Target, bacterial translation initiation factor IF-1: MADTEKLKMLGKIVEVLQGGNFRVQLENGITIMSHVSGKMRVNKINILPGDTVDVELSPYDLTRGRITYRHRDN

Starting nanobody (VHH), numbered sequentially: EVQLVESGGGLVQPGGSLTLSCAASGFTFSAALMAWYRQAPGKKRELVAYITANGYIRYMKSVKGRFTISRDNAKNSVYLQMNSLRAEDTAVYYCAAADFPRIKQYWGQGTLVTVSS

In silico complex, binder last:
């Protein structure tokens, strides 16, 4: 069983890009390109600069991530 | 022309230690995330550990406390110190570099580590 929890972390949206892509600054100090998960796209979740998100890095390519959740600040 | 060259693999007894090295060229090493992967016979390649440019480190659960990843930006090198080796650590170990400007992960050719009597 792979240790996939080591690939999940918080990030902050820095920039909204074309095609459902985002630049995300992660808690591990890197800024990567990420796309939203299919569930978030189907549910029409809006993502804006400054939002805090959950990101899962690809275990096969650590340059790429997938946004799986957007945290609401209230 | 990215190159990652692993060295330091070999035969070692259970409980022994080994240090792997990876010399890198062809990209901005100081800005890259460096990683070690391994692939045992008949298994998928798996992440072992990574270290970011600013020194953030993560280990697979199975190696935490036994393996130490480090980097030397002056030598464009990343290291894996492996202690308390077990038979299940037998694998080909690969150096990898995540080059964020190019959005590309590069791979070395691997170095074999065999843990056996």
């Amino acid at each position: 069983m792979a240790d996939t929890e080591k690939l999940k972390m918080l990030g902050k949206i820095v920039e909204v890009l074309q095609g459902g892509n985002f630049r995300v600054q992660l808690e591990n100090g890197i800024t990567i390109m990420s796309h939203v998960s299919g569930k978030m796209r189907v549910n029409k979740i809006n993502i804006l600069p400054g939002d805090t998100v959950d990101v899962e890095l690809s275990p096969y390519d650590l340059t790429r991530g997938r946004i799986t959740y957007r945290h609401r600040d209230n | 022309e990215v190159q990652l060259v692993e060295s330091g693999g070999g035969l070692v007894q259970p409980g022994g230690s080994l240090t792997l090295s990876c010399a890198a060229s062809g990209f901005t090493f100081s800005a890259a995330l460096m990683a070690w992967y391994r692939q045992a016979p008949g298994k998928k390649r798996e992440l072992v550990a990574y270290i970011t440019a600013n020194g953030y480190i993560r280990y697979m659960k199975s190696v935490k406390g036994r393996f130490t990843i480090s980097r030397d930006n002056a030598k464009n090198s990343v290291y894996l110190q492996m202690n308390s080796l077990r038979a299940e650590d037998t694998a080909v170990y690969y150096c990898a570099a995540a080059d964020f400007p190019r959005i590309k992960q590069y791979w070395g050719q691997g170095t074999l580590v065999t843990v056996s009597s």

All structures and binding outcomes were computed predictions about the interface, and none was checked by experiment.

## Step 1

The starting binder received p.Tyr56Phe + p.Pro101Glu. Tyr56 in CDR2 rested against target Asn28, while Pro101 in CDR3 had no persistent target contact. The predicted change in binding was an increase, and the variant became the incumbent. Phe56 still lay against target Asn28, suggesting that this contact did not need the hydroxyl, and Glu101 found no regular partner. The contacts did not explain the gain, and neither edit could be credited alone.

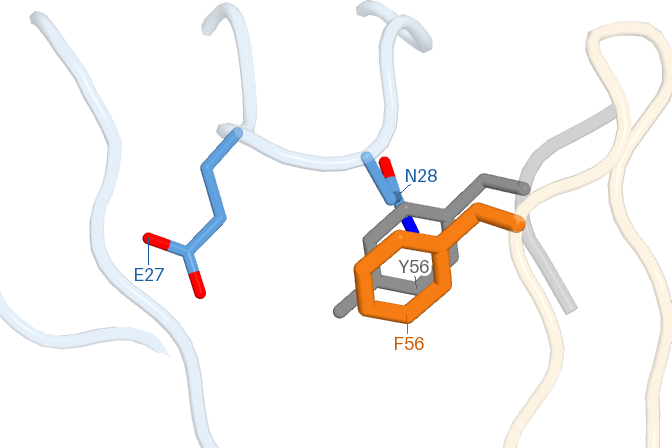
Binder edit p.Tyr56Phe beside target Glu27 and Asn28, with the old side chain gray, the new one orange and target residues blue. In every panel, a dashed line is a polar contact in that particular model; the text goes by what most predictions agree on, which may be fewer bonds.

## Step 2

The edit p.Phe56Thr replaced the CDR2 ring lying against target Asn28. With it, the binder was predicted to bind less tightly, and the incumbent was kept. Thr56 only grazed that asparagine, probably because a short, branched side chain lacks the reach and broad face of a ring.

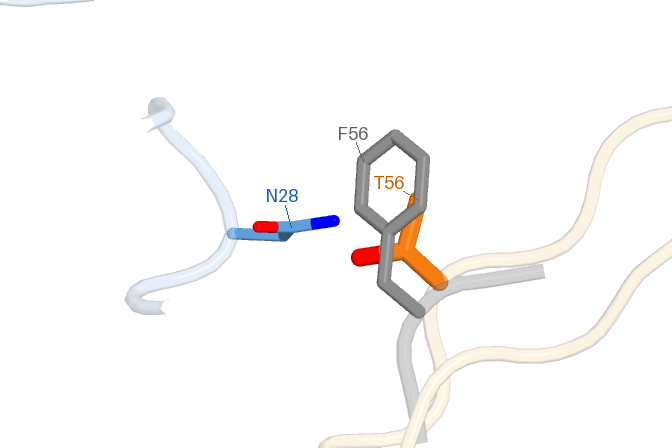
Binder edit p.Phe56Thr beside target Asn28.

## Step 3

In CDR3, p.Ala98Ser + p.Gln105Lys was introduced. Ala98 packed against target Leu62, while Gln105 hydrogen-bonded to the backbone of target Tyr60 and Leu62 and contacted target Asp61. Once both edits were in place, modelled binding was far looser, and the incumbent stood. The variant could not be placed reliably on the target, leaving its contacts unknown. Added polarity beside the leucine or loss of the glutamine amide could have been responsible.

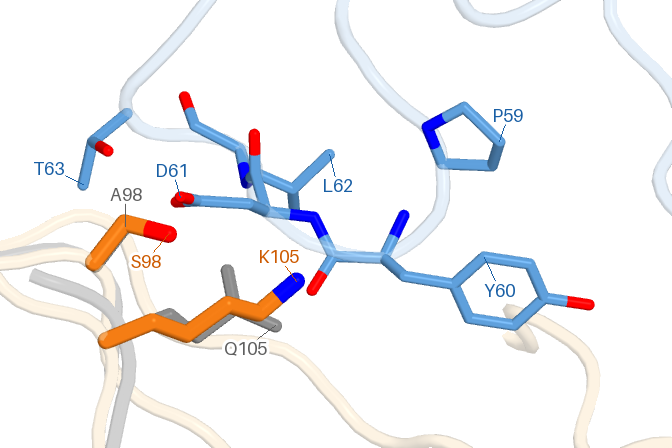
Binder edits p.Ala98Ser + p.Gln105Lys, overlaid on the incumbent's pose, with target Pro59, Tyr60, Asp61, Leu62 and Thr63.

## Step 4

The pair p.Tyr50Lys + p.Asn54Ser altered CDR2, where Tyr50 lay against target Leu62 and Asn54 hydrogen-bonded to the backbone of target Asn28. The computed effect on binding was a large decrease, and neither edit was retained. No dependable binding arrangement emerged. Exchanging a ring for a charge beside a hydrophobic leucine was a plausible cause, although the edits were not separated.

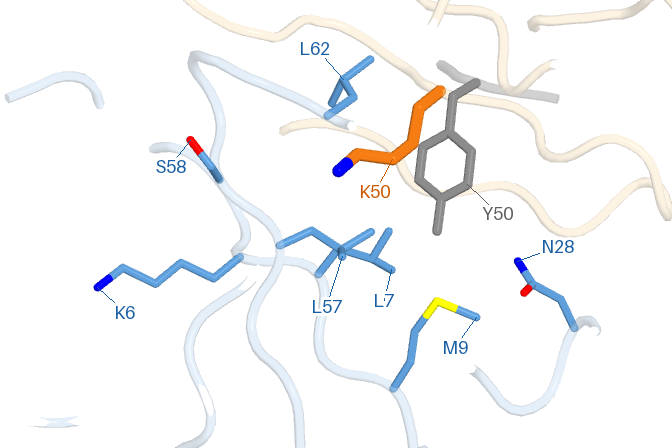
Binder edit p.Tyr50Lys among target residues including Asn28, Leu57 and Leu62.

## Step 5

The edit p.Gln105Asn shortened the CDR3 side chain that bonded to the backbone of target Tyr60 and Leu62 and touched target Asp61. With this edit, the binder appeared in the prediction to bind far less tightly, so Gln105 stayed. The variant's placement was uncertain. Asparagine keeps the amide but is one methylene shorter, which suggested that the amide needed glutamine's full length to reach the target backbone.

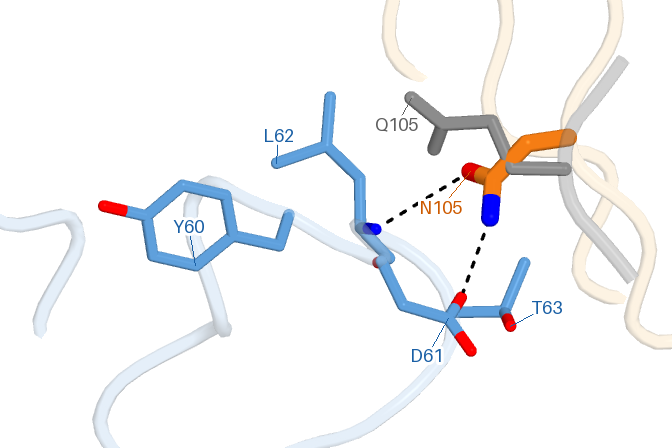
Binder edit p.Gln105Asn with target Tyr60, Asp61, Leu62 and Thr63.

## Step 6

In p.Asn54Gly + p.Phe56Tyr, both CDR2 sites faced target Asn28: Asn54 bonded to its backbone and Phe56 packed against it. Once edited, the binder was expected to bind about as before, and the incumbent was unchanged. Gly54 made no lasting contact, Tyr56 preserved the packing, and binder Lys64 no longer sat near the like-charged target Lys6. The hydrogen bond seemed dispensable, unless reduced repulsion offset its loss.

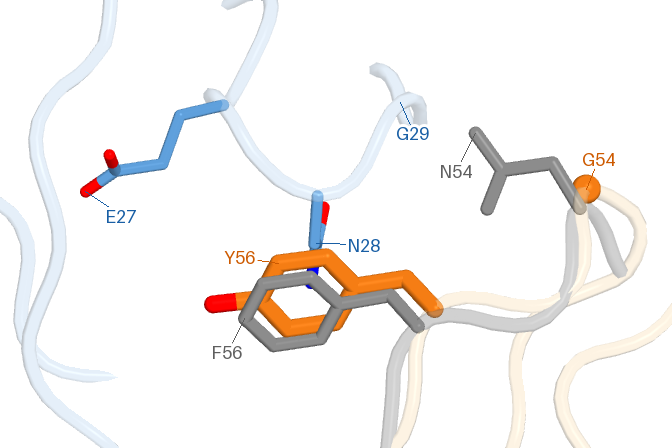
Binder edits p.Asn54Gly + p.Phe56Tyr with target Glu27, Asn28 and Gly29.

## Step 7

The pair p.Tyr50Gln + p.Gln105Asp replaced the CDR2 ring on target Leu62 and the CDR3 amide bonded to the backbone of target Tyr60 and Leu62. Predicted binding showed a large decrease, and the incumbent remained. No trustworthy complex was obtained. Aspartate is shorter than glutamine, normally cannot donate hydrogen bonds, and might have repelled target Asp61. Losing the ring could also have contributed.

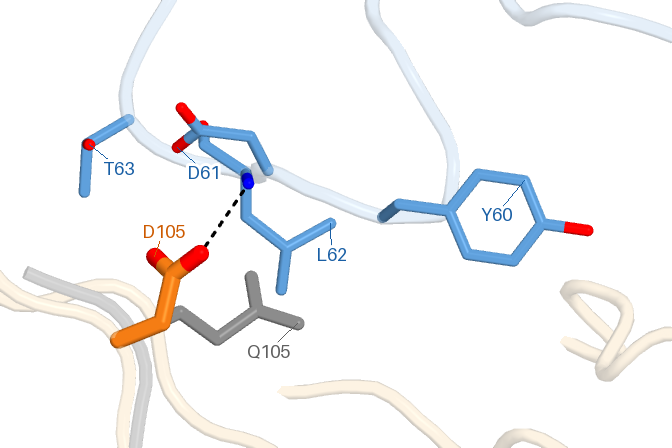
Binder edit p.Gln105Asp with target Tyr60, Asp61, Leu62 and Thr63.

## Step 8

The edits p.Met34Leu + p.Phe56Tyr changed a CDR1 residue without regular target contact and the CDR2 ring on target Asn28. With them, the modelled binder bound about as tightly, and neither was carried forward. Leu34 likewise had no regular partner, and Tyr56 kept the packing. Target Lys6 now met binder Leu47 and lay farther from binder Met60 and Lys64. Either aromatic ring again seemed acceptable at position 56.

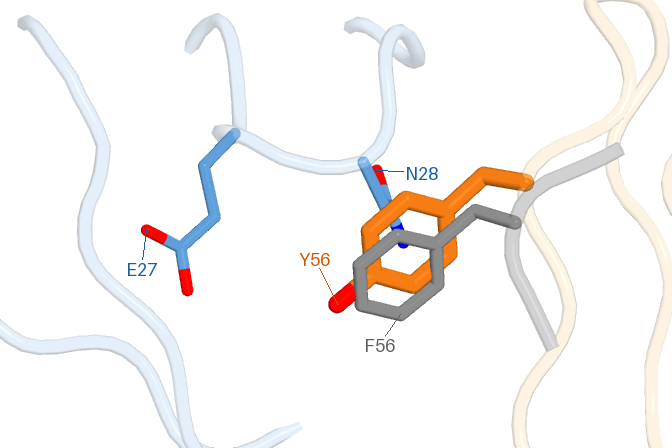
Binder edit p.Phe56Tyr with target Glu27 and Asn28.

## Step 9

In CDR2, p.Arg58Met replaced an arginine that hydrogen-bonded to the backbone of target Lys6. Once methionine was in place, the binder was predicted to bind more tightly and became the incumbent. Met58 packed against that lysine instead. A flexible, uncharged side chain probably suited the lysine's hydrocarbon stem, while also removing a positive charge from its vicinity.

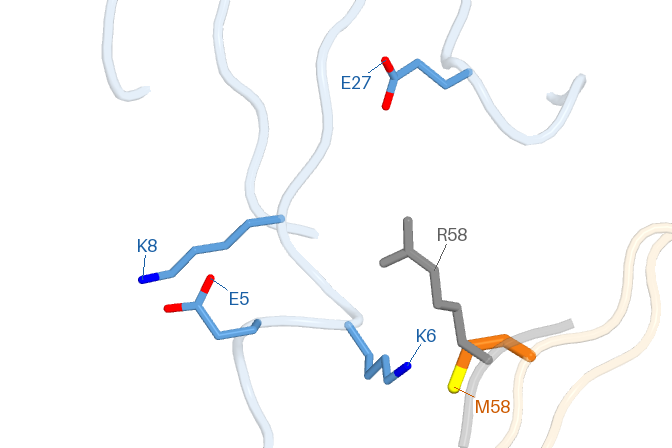
Binder edit p.Arg58Met with target Glu5, Lys6, Lys8 and Glu27.

## Step 10

The pair p.Phe56Leu + p.Ala98Ser changed the CDR2 contact with target Asn28 and a CDR3 contact with target Leu62. The computed change in binding was a steep decrease, and both edits were dropped. Leu56 kept its contact, but Ser98 only brushed target Leu62 and Thr63. Binder Leu47 gained packing against target Leu62, while binder Arg45 and Tyr50 lost hydrogen bonds and binder Thr52 lost its packing against target Ile30. A hydroxyl may have suited this hydrophobic spot poorly, consistent with step 3, but neither step isolated it.

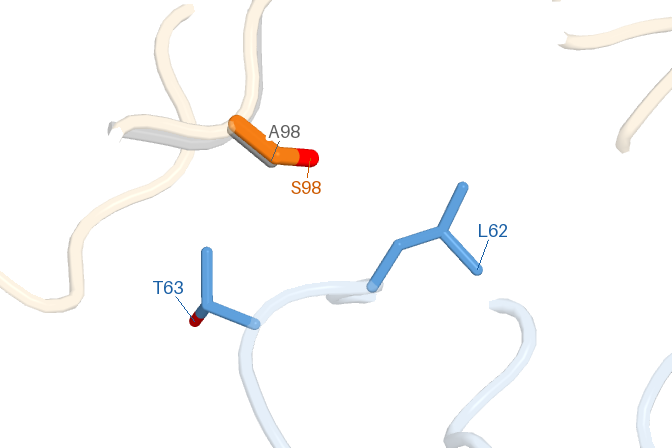
Binder edit p.Ala98Ser with target Leu62 and Thr63.

## Step 11

The edit p.Ile103Ala trimmed a CDR3 residue in light contact with target Met33, Thr63 and Arg64. With alanine, predicted binding was about as tight, and the incumbent kept Ile103. Ala103 still skimmed target Thr63 and Arg64, so the larger side chain had probably contributed little.

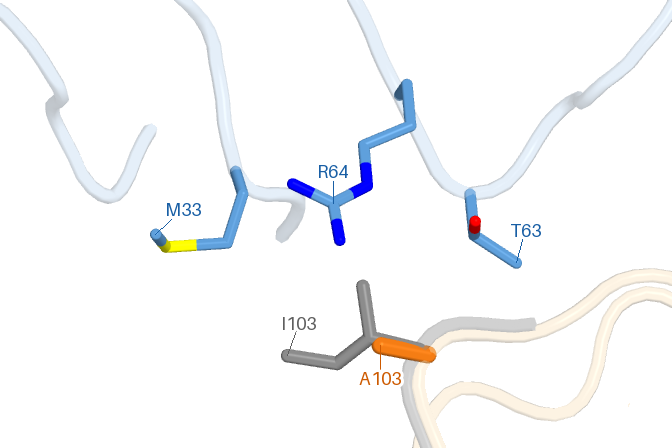
Binder edit p.Ile103Ala with target Met33, Thr63 and Arg64.

## Step 12

In CDR2, p.Thr52Ser removed a methyl group from a residue resting on target Ile30. Once this edit was made, modelled binding was looser, and Thr52 was retained. Ser52 made only glancing contact with target Asn28 and Ile30. Binder Leu47 gained contact with target Leu62, but binder Arg45 lost its backbone hydrogen bond to target Tyr60, and binder Met60 left target Asp3 and Lys6. The methyl probably supplied useful hydrophobic contact with the isoleucine.

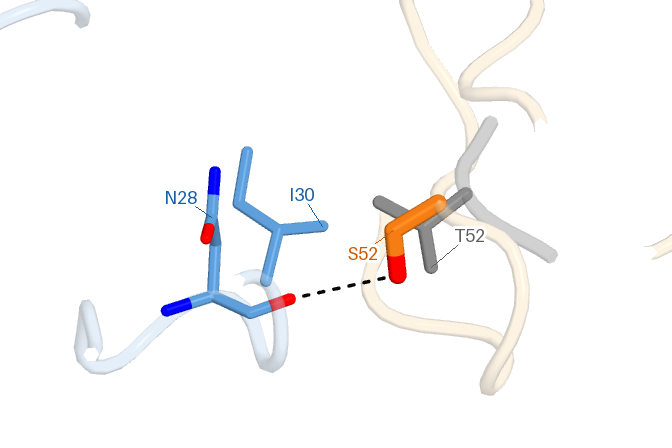
Binder edit p.Thr52Ser with target Asn28 and Ile30.

## Step 13

The edit p.Thr52His placed a ring at the same CDR2 site against target Ile30. The predicted effect on binding was a large decrease, and the incumbent stood. His52 still touched the isoleucine, and new contacts included binder Phe56 against target Met9. However, the hydrogen bonds from binder Tyr50 to target Asn28 and from binder Arg45 to target Tyr60 disappeared. The bulkier residue may have shifted its neighbours into a poorer fit.

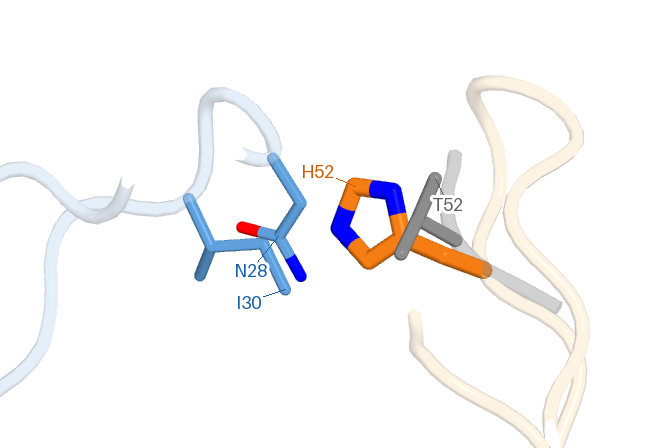
Binder edit p.Thr52His with target Asn28 and Ile30.

## Step 14

The pair p.Phe56Leu + p.Phe100Val replaced the CDR2 ring on target Asn28 and the CDR3 ring spanning target Ile30, Ile32 and Thr63. With both edits, the binder was expected to bind less tightly, and neither was kept. Leu56 held its contact and binder Leu47 met target Leu62, but Val100 reached only target Thr63. Valine was perhaps too short to cover the hydrophobic patch, though a cost from Leu56 could not be excluded.

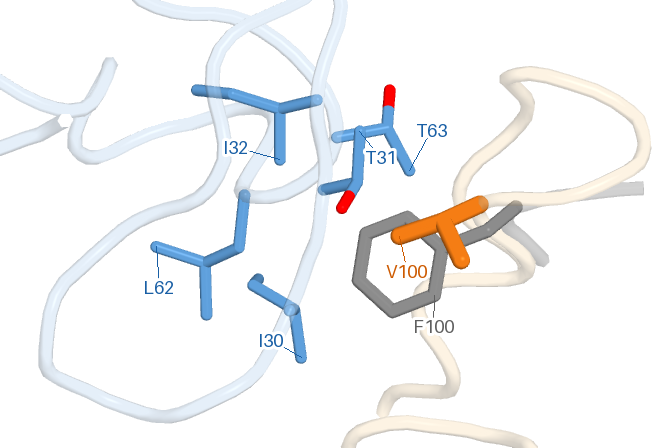
Binder edit p.Phe100Val with target Ile30, Thr31, Ile32, Leu62 and Thr63.

## Step 15

In CDR2, p.Phe56Tyr + p.Met58Tyr changed residues lying against target Asn28 and Lys6, respectively. Once both tyrosines were present, computed binding was much as before, and the incumbent remained. Each preserved its predecessor's contact. Binder Leu47 gained packing against target Leu7 and Leu62, possibly balancing contacts lost by binder Arg45 and Met60. Position 58 seemed to tolerate different large, uncharged side chains.

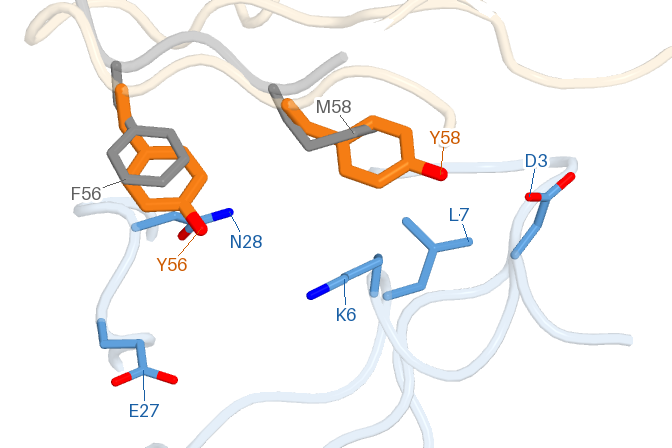
Binder edits p.Phe56Tyr + p.Met58Tyr with target Asp3, Lys6, Leu7, Glu27 and Asn28.

## Step 16

The edits were p.Asn54Gln + p.Gln105Arg. Asn54 in CDR2 now only grazed target Asn28 and Gly29, while Gln105 in CDR3 still bonded to the backbone of target Tyr60 and Leu62. The modelled change in binding was a sharp decrease, and the pair was discarded. The variant had no reliable position on the target. Given step 5, Arg105 was the likelier cause, since arginine can donate hydrogen bonds but differs from glutamine in length, shape and charge.

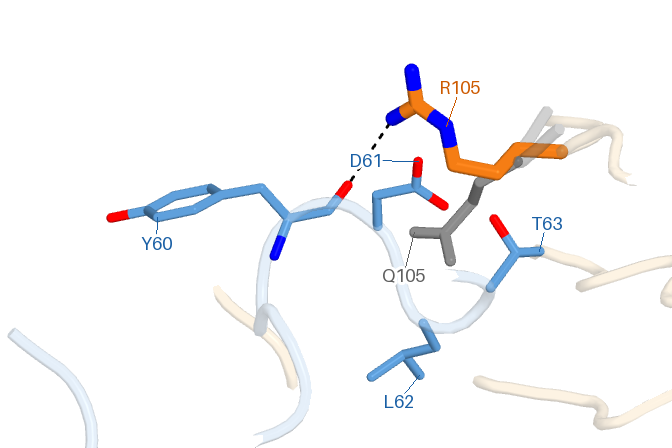
Binder edit p.Gln105Arg with target Tyr60, Asp61, Leu62 and Thr63.

## Step 17

The pair p.Thr52Ser + p.Phe56Ile altered CDR2 contacts with target Ile30 and Asn28, respectively. With it, the binder was predicted to bind far less tightly, and the incumbent was kept. Ile56 packed against target Asn28, which Ser52 scarcely reached. Binder Tyr50 lost its hydrogen bond to that asparagine, and binder Met60 left target Lys6. The loss exceeded that from serine alone, suggesting an added cost for removing the ring.

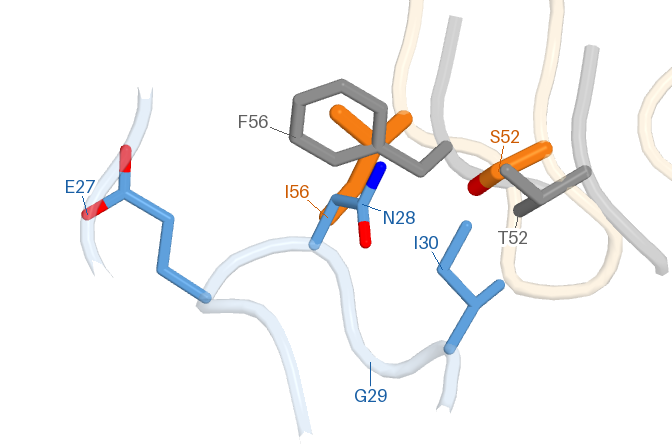
Binder edits p.Thr52Ser + p.Phe56Ile with target Glu27, Asn28, Gly29 and Ile30.

## Step 18

The binder received p.Asn54Gly + p.Phe100Leu. Asn54 in CDR2 lightly touched target Asn28 and Gly29, and Phe100 in CDR3 covered target Ile30, Ile32 and Thr63. Once both edits were made, predicted binding was tighter, and the variant became the incumbent. Gly54 had no lasting contact, while Leu100 retained target Ile30 and Thr63. Binder Leu47 and Tyr50 gained packing against target Leu62 and Leu57, respectively, although binder Arg45 lost its hydrogen bond. Leucine, which unlike valine still reached target Ile30, may have let the binder seat better, or glycine may have relaxed CDR2. Their contributions were not separated.

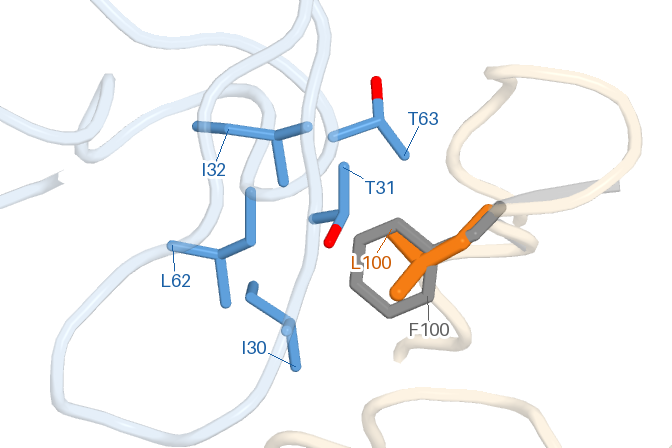
Binder edit p.Phe100Leu with target Ile30, Thr31, Ile32, Leu62 and Thr63.

## Step 19

In CDR3, p.Asp99Asn + p.Lys104Gln neutralized two residues in marginal contact with target Thr63. The predicted change in binding was essentially none, and the incumbent stayed. Both replacements remained marginal, while binder Leu100 gained target Ile32 and binder Met60 lost target Lys6. Taken together, the two charges probably mattered little to the interface.

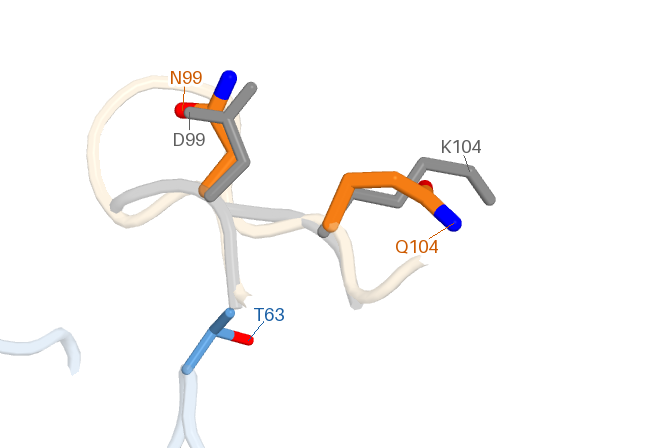
Binder edits p.Asp99Asn + p.Lys104Gln with target Thr63.

## Final design

The best design carried p.Asn54Gly + p.Tyr56Phe + p.Arg58Met + p.Phe100Leu + p.Pro101Glu. It was predicted to bind far better than the starting nanobody, with moderate confidence in the modelled interface.

Final sequence: EVQLVESGGGLVQPGGSLTLSCAASGFTFSAALMAWYRQAPGKKRELVAYITAGGFIMYMKSVKGRFTISRDNAKNSVYLQMNSLRAEDTAVYYCAAADLERIKQYWGQGTLVTVSS

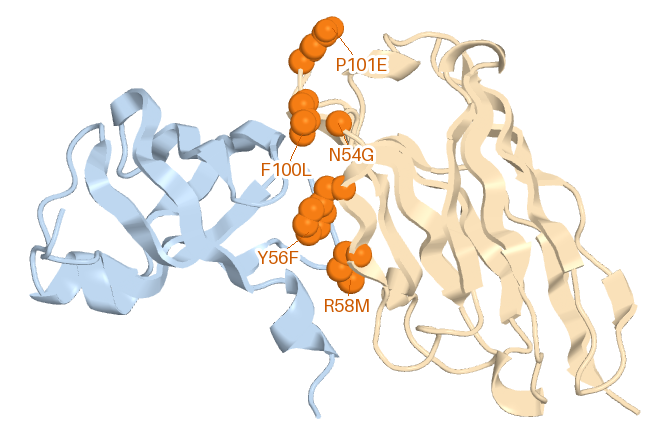
The whole final complex, with the target pale blue, the binder pale orange and side chains differing from the start as orange spheres.

## What the predictions favored

At the target's Pro59–Thr63 loop, the predictions favored binder Gln105 for backbone hydrogen bonding, and every variant lacking it fared far worse. Binder Tyr50 and Ala98 supplied a ring and a small nonpolar side chain against target Leu62. More polar replacements fared poorly, though always alongside other edits. Binder Leu33, Tyr37 and Leu47 also contacted this loop but were never varied.

Around target Asn28 and Ile30, the favored binder residues were threonine at 52, either phenylalanine or tyrosine at 56, and a hydrophobic side chain at 100 long enough to reach the isoleucine, with Leu100 doing best in combination with Gly54. Beside target Lys6, uncharged packing from binder position 58 was preferred to arginine. The changes to avoid were replacing Gln105, shrinking or enlarging Thr52, putting a short side chain at 56 and, less certainly, adding polarity next to target Leu62.